# Designing a nanobody against a Tumebacillus tetratrico peptide repeat protein

The target is the Tetratrico peptide repeat group 5 domain-containing protein from Tumebacillus, possibly just one domain of it.

Target sequence: MLSTTYHFLFDVEPALVCAHPDLDGLHCLAERLYQKGKLQQAEQLFLQALAHPELDVHTETKVSVLEHLGLIATRNKLYEDAVQYFELALQAIDQA

Starting nanobody (VHH): EVQLVESGGGLVQAGGSLRLSCVASGIGANLFYAAWYRQPPGNERDWVATIVSRFTEYADSVKGRFTVSRDNAKNTLYLQMNSLEPEDTATYYCWDEKHRIWGQGTLVTVSS

In silico complex, binder last:
């Protein structure tokens, strides 16, 4: 699902693509885009990961996705959104 | 209740350095998700740096010059400010994301 097509669309080298289907692939690619400063592209993939039906059973991934969305919102000066993401991350930590 | 106390502000020449501290105290106090904001005279409070878990991020205007860090044993958040510019003049505030509280602020004045 998150395969070769994503590395073409997001200008990511094939060796950097986390070619796993489903949630792990979304998260891995989003993190790599984030680290490269491609914040809009990373946000799109983090939001897809957040909507993923299996996210709630993968607590470490859920926390990471929410933390990154909070950081992106902070950089965009969307502080209310950032607070909401960080609160959800903290809740996921407490419930694990 | 959790309280935050900033310190380390003062008057410094452009090009100089300062290190700010924010000490958290009270039941449940930690700075696991925390940030620095600043309010220049006559302006809105604006984001400077964030530490969430082990991740740090910086406003573009301070990246490369400022470093945020945390000492969990002391419940203290730090902001190392290098290569200070007059535009960095502001009251600096510590923010605790979990408890949604501000410190009292510490004034930094950078003269040219």
């Amino acid at each position: 699902m998150l395969s070769t097509t994503y590395h073409f669309l997001f200008d990511v080298e094939p060796a950097l693509v986390c070619a796993h289907p489903d949630l792990d692939g979304l998260h891995c690619l989003a993190e790599r885009l984030y680290q490269k400063g491609k914040l809009q592209q990373a946000e799109q993939l983090f939001l897809q990961a957040l909507a993923h039906p299996e996210l709630d059973v993968h607590t470490e991934t859920k926390v990471s996705v929410l933390e990154h969305l909070g950081l992106i919102a902070t950089r965009n000066k969307l502080y209310e959104d950032a607070v909401q993401y960080f609160e959800l991350a903290l809740q996921a930590i407490d419930q694990a | 209740e959790v309280q935050l106390v900033e310190s380390g502000g003062g008057l410094v020449q452009a090009g100089g350095s300062l290190r700010l501290s924010c000490v958290a105290s009270g039941i449940g106090a930690n700075l696991f998700y925390a940030a620095w904001y600043r309010q220049p005279p006559g302006n809105e409070r604006d984001w400077v740096a964030t530490i969430v878990s082990r991740f740090t991020e910086y406003a573009d205007s301070v990246k490369g010059r400022f470093t945020v860090s945390r000492d969990n044993a002391k419940n203290t958040l730090y902001l190392q400010m290098n290569s200070l510019e007059p535009e960095d003049t502001a009251t600096y505030y510590c923010w605790d994301e979990k408890h949604r509280i501000w410190g009292q602020g510490t004034l930094v004045t950078v003269s040219s």

Every structure and binding outcome here is a computer prediction, not a laboratory measurement.

## CDR2, CDR1 and the target's Arg75 and Glu67

The short version for Y58M, numbering sequentially along each chain: likely no change in predicted binding. The binder's Tyr58, in CDR2, only grazes the target's Arg75, and methionine does the same. The starting design remains the incumbent, our best so far.

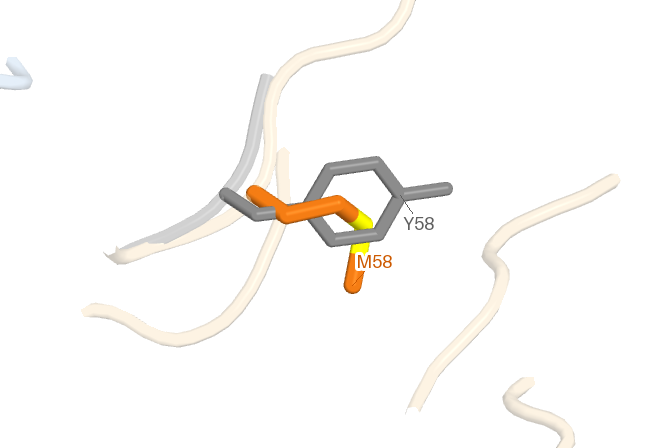
Y58M, with the old side chain gray and the new one orange; target residues, blue in the close-ups, are too distant to appear here. The close-ups each come from a single predicted structure, whose polar contacts are dashed; the text goes by what most predictions agree on, which may be fewer bonds.

Honestly, E57D looks like a wash in the model. In CDR2, Glu57 hydrogen-bonds to the target's Tyr34, forms a salt bridge with Arg75 and rests against Leu71. The shorter aspartate leans on Arg75 instead of Leu71 but keeps both polar links, which probably explains the tie. Glutamate stays.

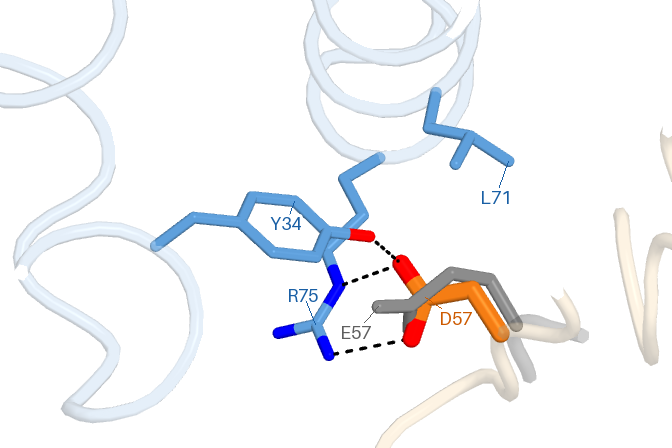
E57D with the target's Tyr34, Leu71 and Arg75.

Y33F seems to hurt predicted binding badly. Tyr33, in CDR1, hydrogen-bonds to the target's Glu67 and nestles against that residue, Phe86, Ala89 and Leu90. With phenylalanine, the model cannot place the binder reliably. Only the hydroxyl is missing, so its bond to Glu67 looks essential. Tyrosine stays.

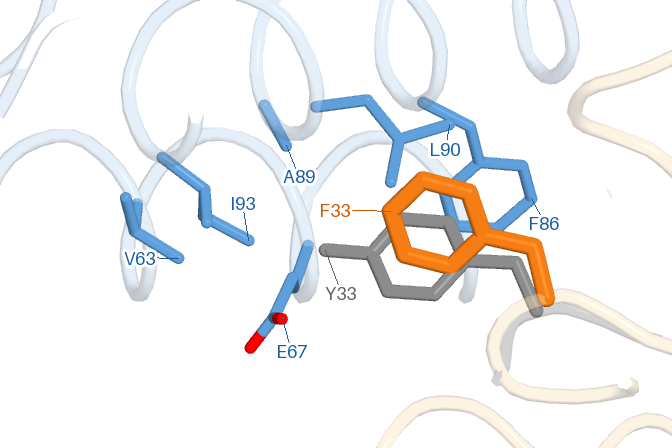
Y33F laid onto the earlier pose, with the target's Val63, Glu67, Phe86, Ala89, Leu90 and Ile93.

For S53H, the short version is no expected change in binding. Ser53 in CDR2 just brushes the target's Glu67. The larger histidine makes fuller contact without apparent benefit and is not kept.

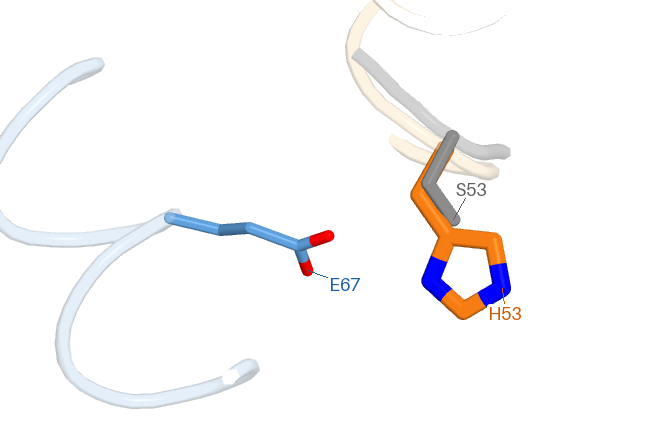
S53H beside the target's Glu67.

The variant combining Y33N, T50I and Y58L looks like a big step backward in the prediction. It yields no trustworthy pose and is dropped. Losing the binder's Tyr33 could suffice as an explanation, but CDR2 also changes at Thr50, which lay against the target's Leu71, and at the peripheral Tyr58.

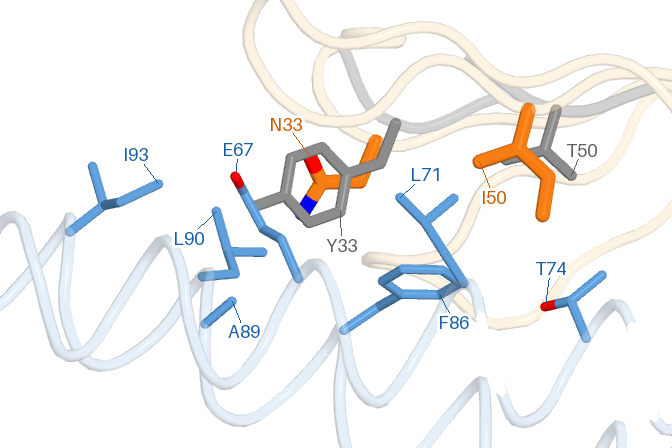
Y33N and T50I with the target's Glu67, Leu71, Thr74, Phe86, Ala89, Leu90 and Ile93.

## CDR3 and the target's Leu90

K98R seems to help predicted binding. Lys98 in CDR3 lies against the target's Leu90. Arginine preserves that contact and adds a salt bridge to Asp94, plausibly because its longer side chain and broad guanidinium group reach the acid more easily. This variant becomes the incumbent.

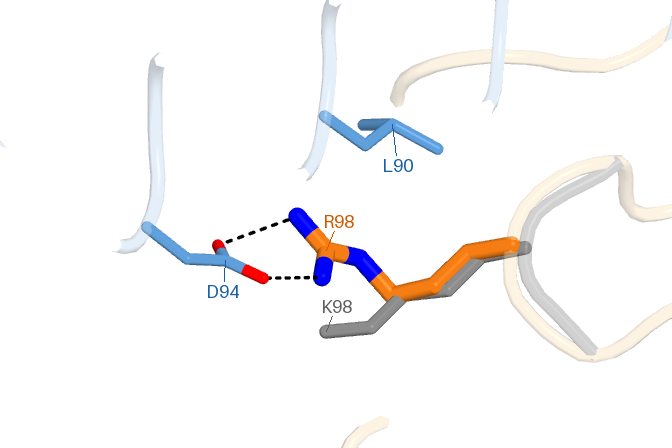
K98R with the target's Leu90 and Asp94.

## CDR2, CDR1 and the helix carrying Leu71

The short version for T50I, F55R and E57K together: likely far worse binding, by the model's estimate. In the incumbent, all three CDR2 residues touch the target's Leu71, with Phe55 also meeting His68, and Glu57 holding Tyr34 and Arg75.

The variant docks differently: Ile50 meets the target's Leu50 and Ala51, Arg55 pairs with Glu43, and both Arg55 and Lys57 touch Leu47. New positive charges near Arg75 may disfavor the original site, though no substitution can be blamed individually. None is kept.

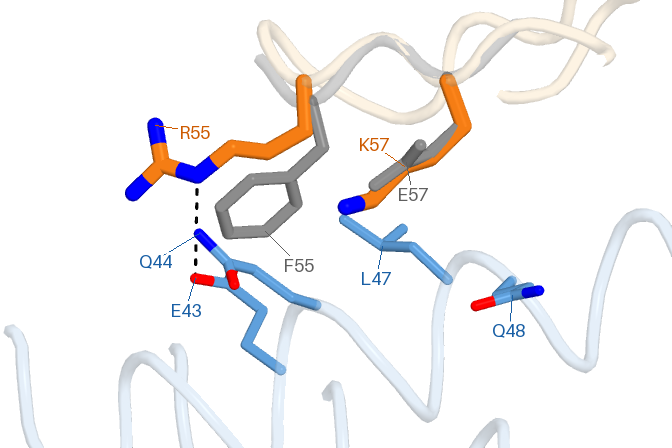
E57K and F55R, with the old binder laid onto the new pose, near the target's Glu43, Gln44, Leu47 and Gln48.

Honestly, the G28N, Y33L and F55Y variant looks like a major predicted setback. Gly28 in CDR1 had no steady contact, while Phe55 sat against the target's His68 and Leu71. The model now finds no convincing placement, as with every replacement of Tyr33 so far. That loss is the leading suspect, and the incumbent stands.

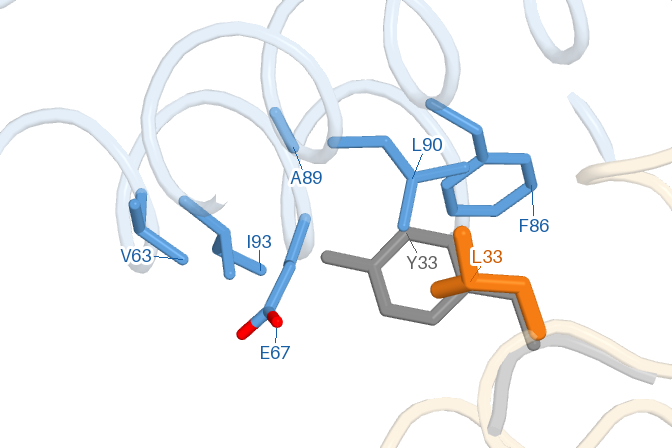
Y33L laid onto the earlier pose, with the target's Val63, Glu67, Phe86, Ala89, Leu90 and Ile93.

E57L appears to weaken modelled binding. Leucine fits against the target's Leu71 and Arg75 but can form neither the salt bridge to Arg75 nor the hydrogen bond to Tyr34. Since aspartate kept both and held its ground, the acid group is probably what counts. Glu57 stays.

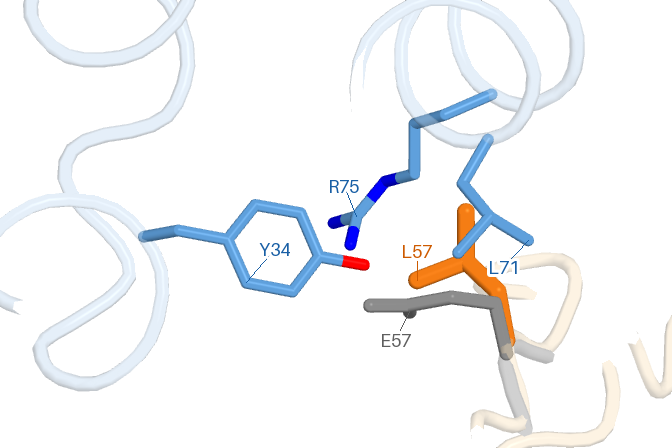
E57L with the target's Tyr34, Leu71 and Arg75.

## CDR3 by Glu87 and Phe86, and the CDR2 rim

In short, R100Q is predicted to bind worse. Arg100 in CDR3 touches the target's Val83 and forms a salt bridge with Glu87. Neutral glutamine touches Val83 and Tyr79 but loses the bridge.

Other contacts shift too: the binder's Phe32 gains Leu90 and Ile93, while its framework Asp46 loses a salt bridge to Lys77. The missing charge is a reasonable explanation, if not the only one. Arginine stays.

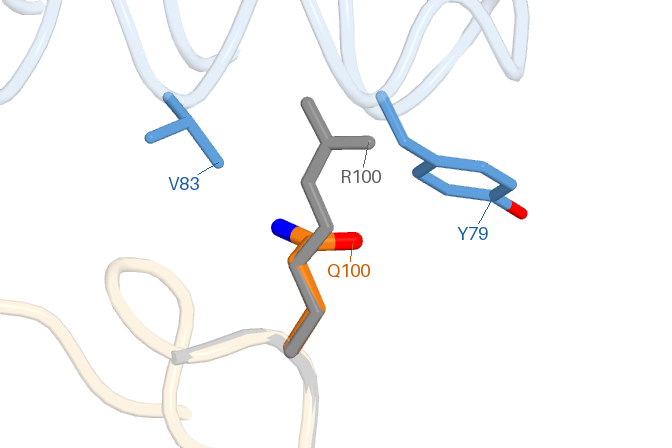
R100Q, with the old binder laid onto the new pose, beside the target's Tyr79 and Val83.

F55G looks, honestly, like a computed draw. Glycine gives up the ring's contacts with the target's His68 and Leu71. Meanwhile the binder's Phe32 picks up Ile93, and Ser53 gains a backbone hydrogen bond with Glu67, perhaps compensating. The ring seems dispensable, but the incumbent is unchanged.

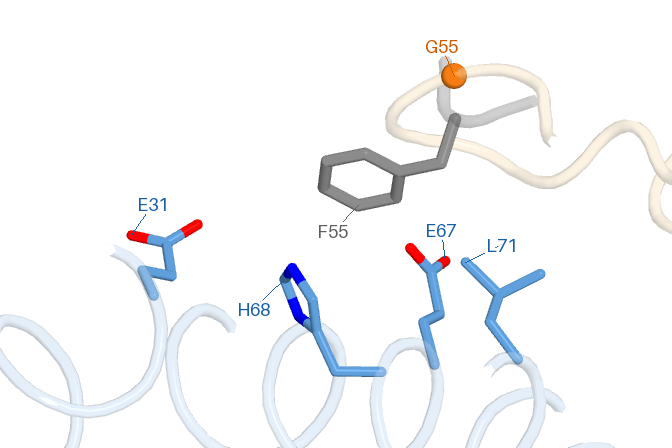
F55G with the target's Glu31, Glu67, His68 and Leu71.

R98T seems to do serious harm to predicted binding. Threonine still touches the target's Leu90 but loses the salt bridge to Asp94. Lysine lacked that bridge too, so the size of the drop hints that length or positive charge also matters. Arg98 stays.

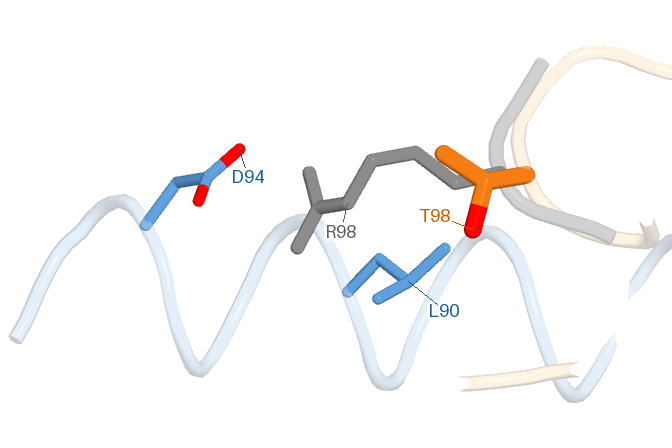
R98T with the target's Leu90 and Asp94.

The short version for Y58L alone: expected binding is about the same. The faint contact with the target's Arg75 disappears, and the binder's Arg100 slips off Val83, at no evident cost. Position 58 again looks tolerant, and tyrosine remains.

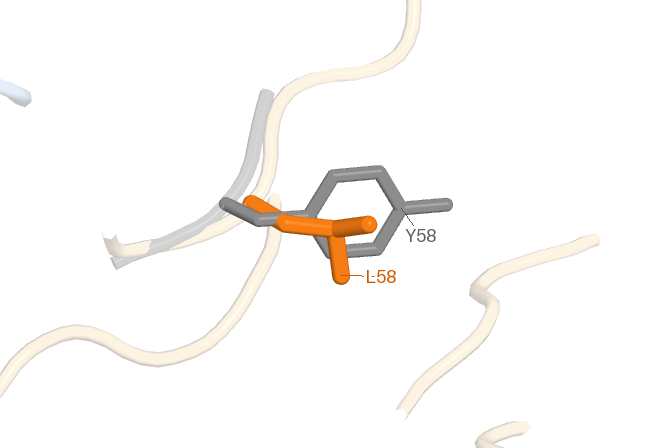
Y58L, with no target residue near enough to draw.

Honestly, E97L looks like a step backward for predicted binding. Glu97 in CDR3 sits against the target's Phe86. Leucine adds Val83, while the binder's Arg100 loses it. A hydrophobic side chain ought to suit these neighbors, so the contacts do not really explain the result. It is not kept.

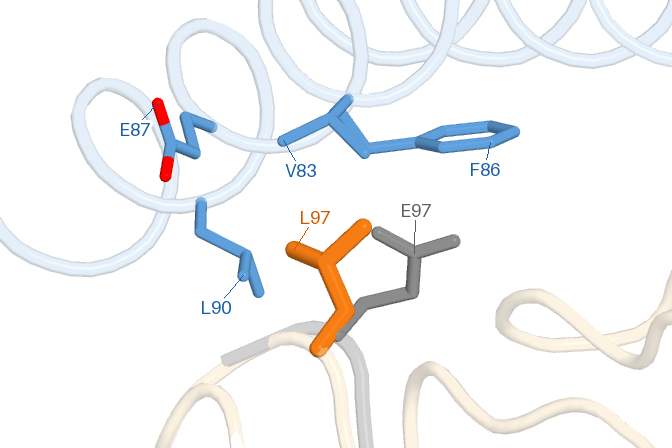
E97L with the target's Val83, Phe86, Glu87 and Leu90.

E97Y seems to strengthen predicted binding. Tyrosine also extends the contact from the target's Phe86 to Val83, and the binder's Tyr33 gains Ile93. Leucine reached the same pair and fared worse, so an aromatic ring may fit this patch in a way that hydrophobicity alone cannot. This is the new incumbent.

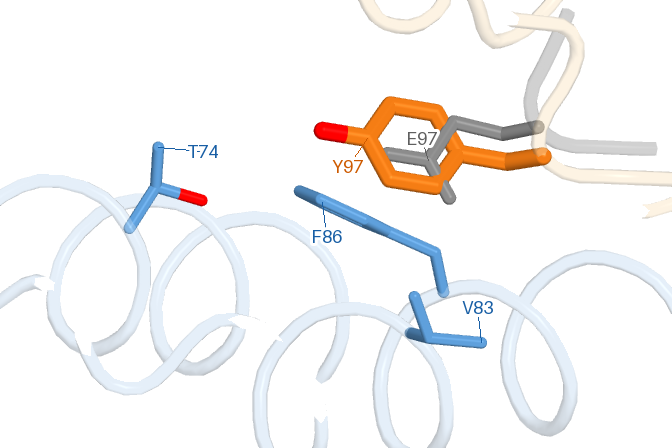
E97Y with the target's Thr74, Val83 and Phe86.

## CDR2 and CDR3 across Leu71 and Phe86

In brief, combining T50A, F55M and R100K gives better predicted binding. The small Ala50 nearly withdraws from the target's Leu71. Flexible Met55 covers Leu71 along with Glu67 and His68, the two that Phe55 touches in the incumbent.

Lys100 trades contact with Val83 for Glu87 and keeps the salt bridge there, while Tyr33 lets go of Ile93. No variant separates the three substitutions, so they share the credit and together form the new incumbent.

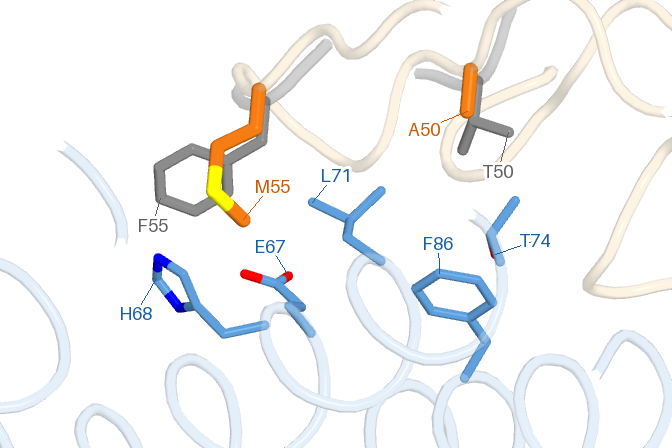
F55M and T50A with the target's Glu67, His68, Leu71, Thr74 and Phe86.

Honestly, the V52A, Y97W and R98K variant looks like a step down in the model. Shrinking Val52 in CDR2 retains the target's Leu71 and Phe86 but loses Glu67. Trp97 adds Thr74 to Val83 and Phe86, and the binder's Tyr58 gains a backbone hydrogen bond with Arg75.

Lys98 keeps Leu90 but gives up the Asp94 bridge. Reversing that earlier gain probably contributes, though the other substitutions may too. The incumbent stands.

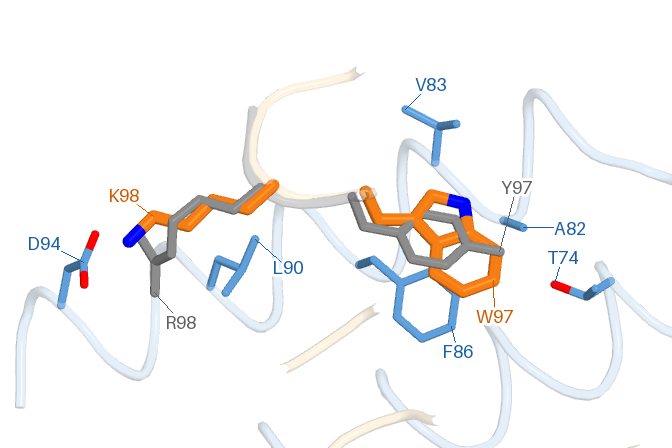
Y97W and R98K with the target's Thr74, Ala82, Val83, Phe86, Leu90 and Asp94.

## The whole interface

The best design carries T50A, F55M, E97Y, K98R and R100K. It is predicted to bind far better than the starting nanobody, with a confidently modelled interface.

Final sequence: EVQLVESGGGLVQAGGSLRLSCVASGIGANLFYAAWYRQPPGNERDWVAAIVSRMTEYADSVKGRFTVSRDNAKNTLYLQMNSLEPEDTATYYCWDYRHKIWGQGTLVTVSS

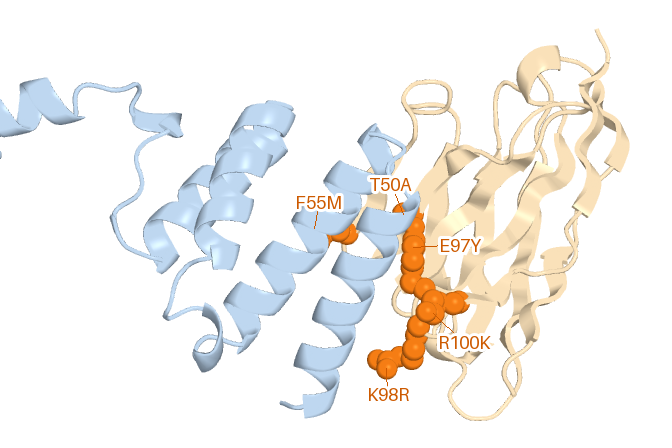
The final complex, with the target pale blue, the binder pale orange and the side chains that differ from the start as orange spheres.

The predictions favor a binder that covers the target's hydrophobic Leu71, Val83, Phe86 and Leu90 while pairing with the charges around them. Binder position 33 needs tyrosine, with its hydroxyl on Glu67. Position 57 wants an acid for Tyr34 and Arg75. In CDR3, the model prefers tyrosine at 97 against Phe86, arginine at 98 for Asp94, and a positive charge at 100 for Glu87.

The framework contributes as well, although it is never varied: Tyr37, Asp46 and Trp47 gather around the target's Tyr79, while Asp46 and Asp60 pair with Lys77 and Arg75, respectively. Positions 53, 55 and 58 appear more forgiving, and Ala50 with Met55 is favored only as part of a combination.

The predictions argue against replacing Tyr33, removing the charge at 57, 98 or 100, or assuming that any hydrophobic residue will do at 97.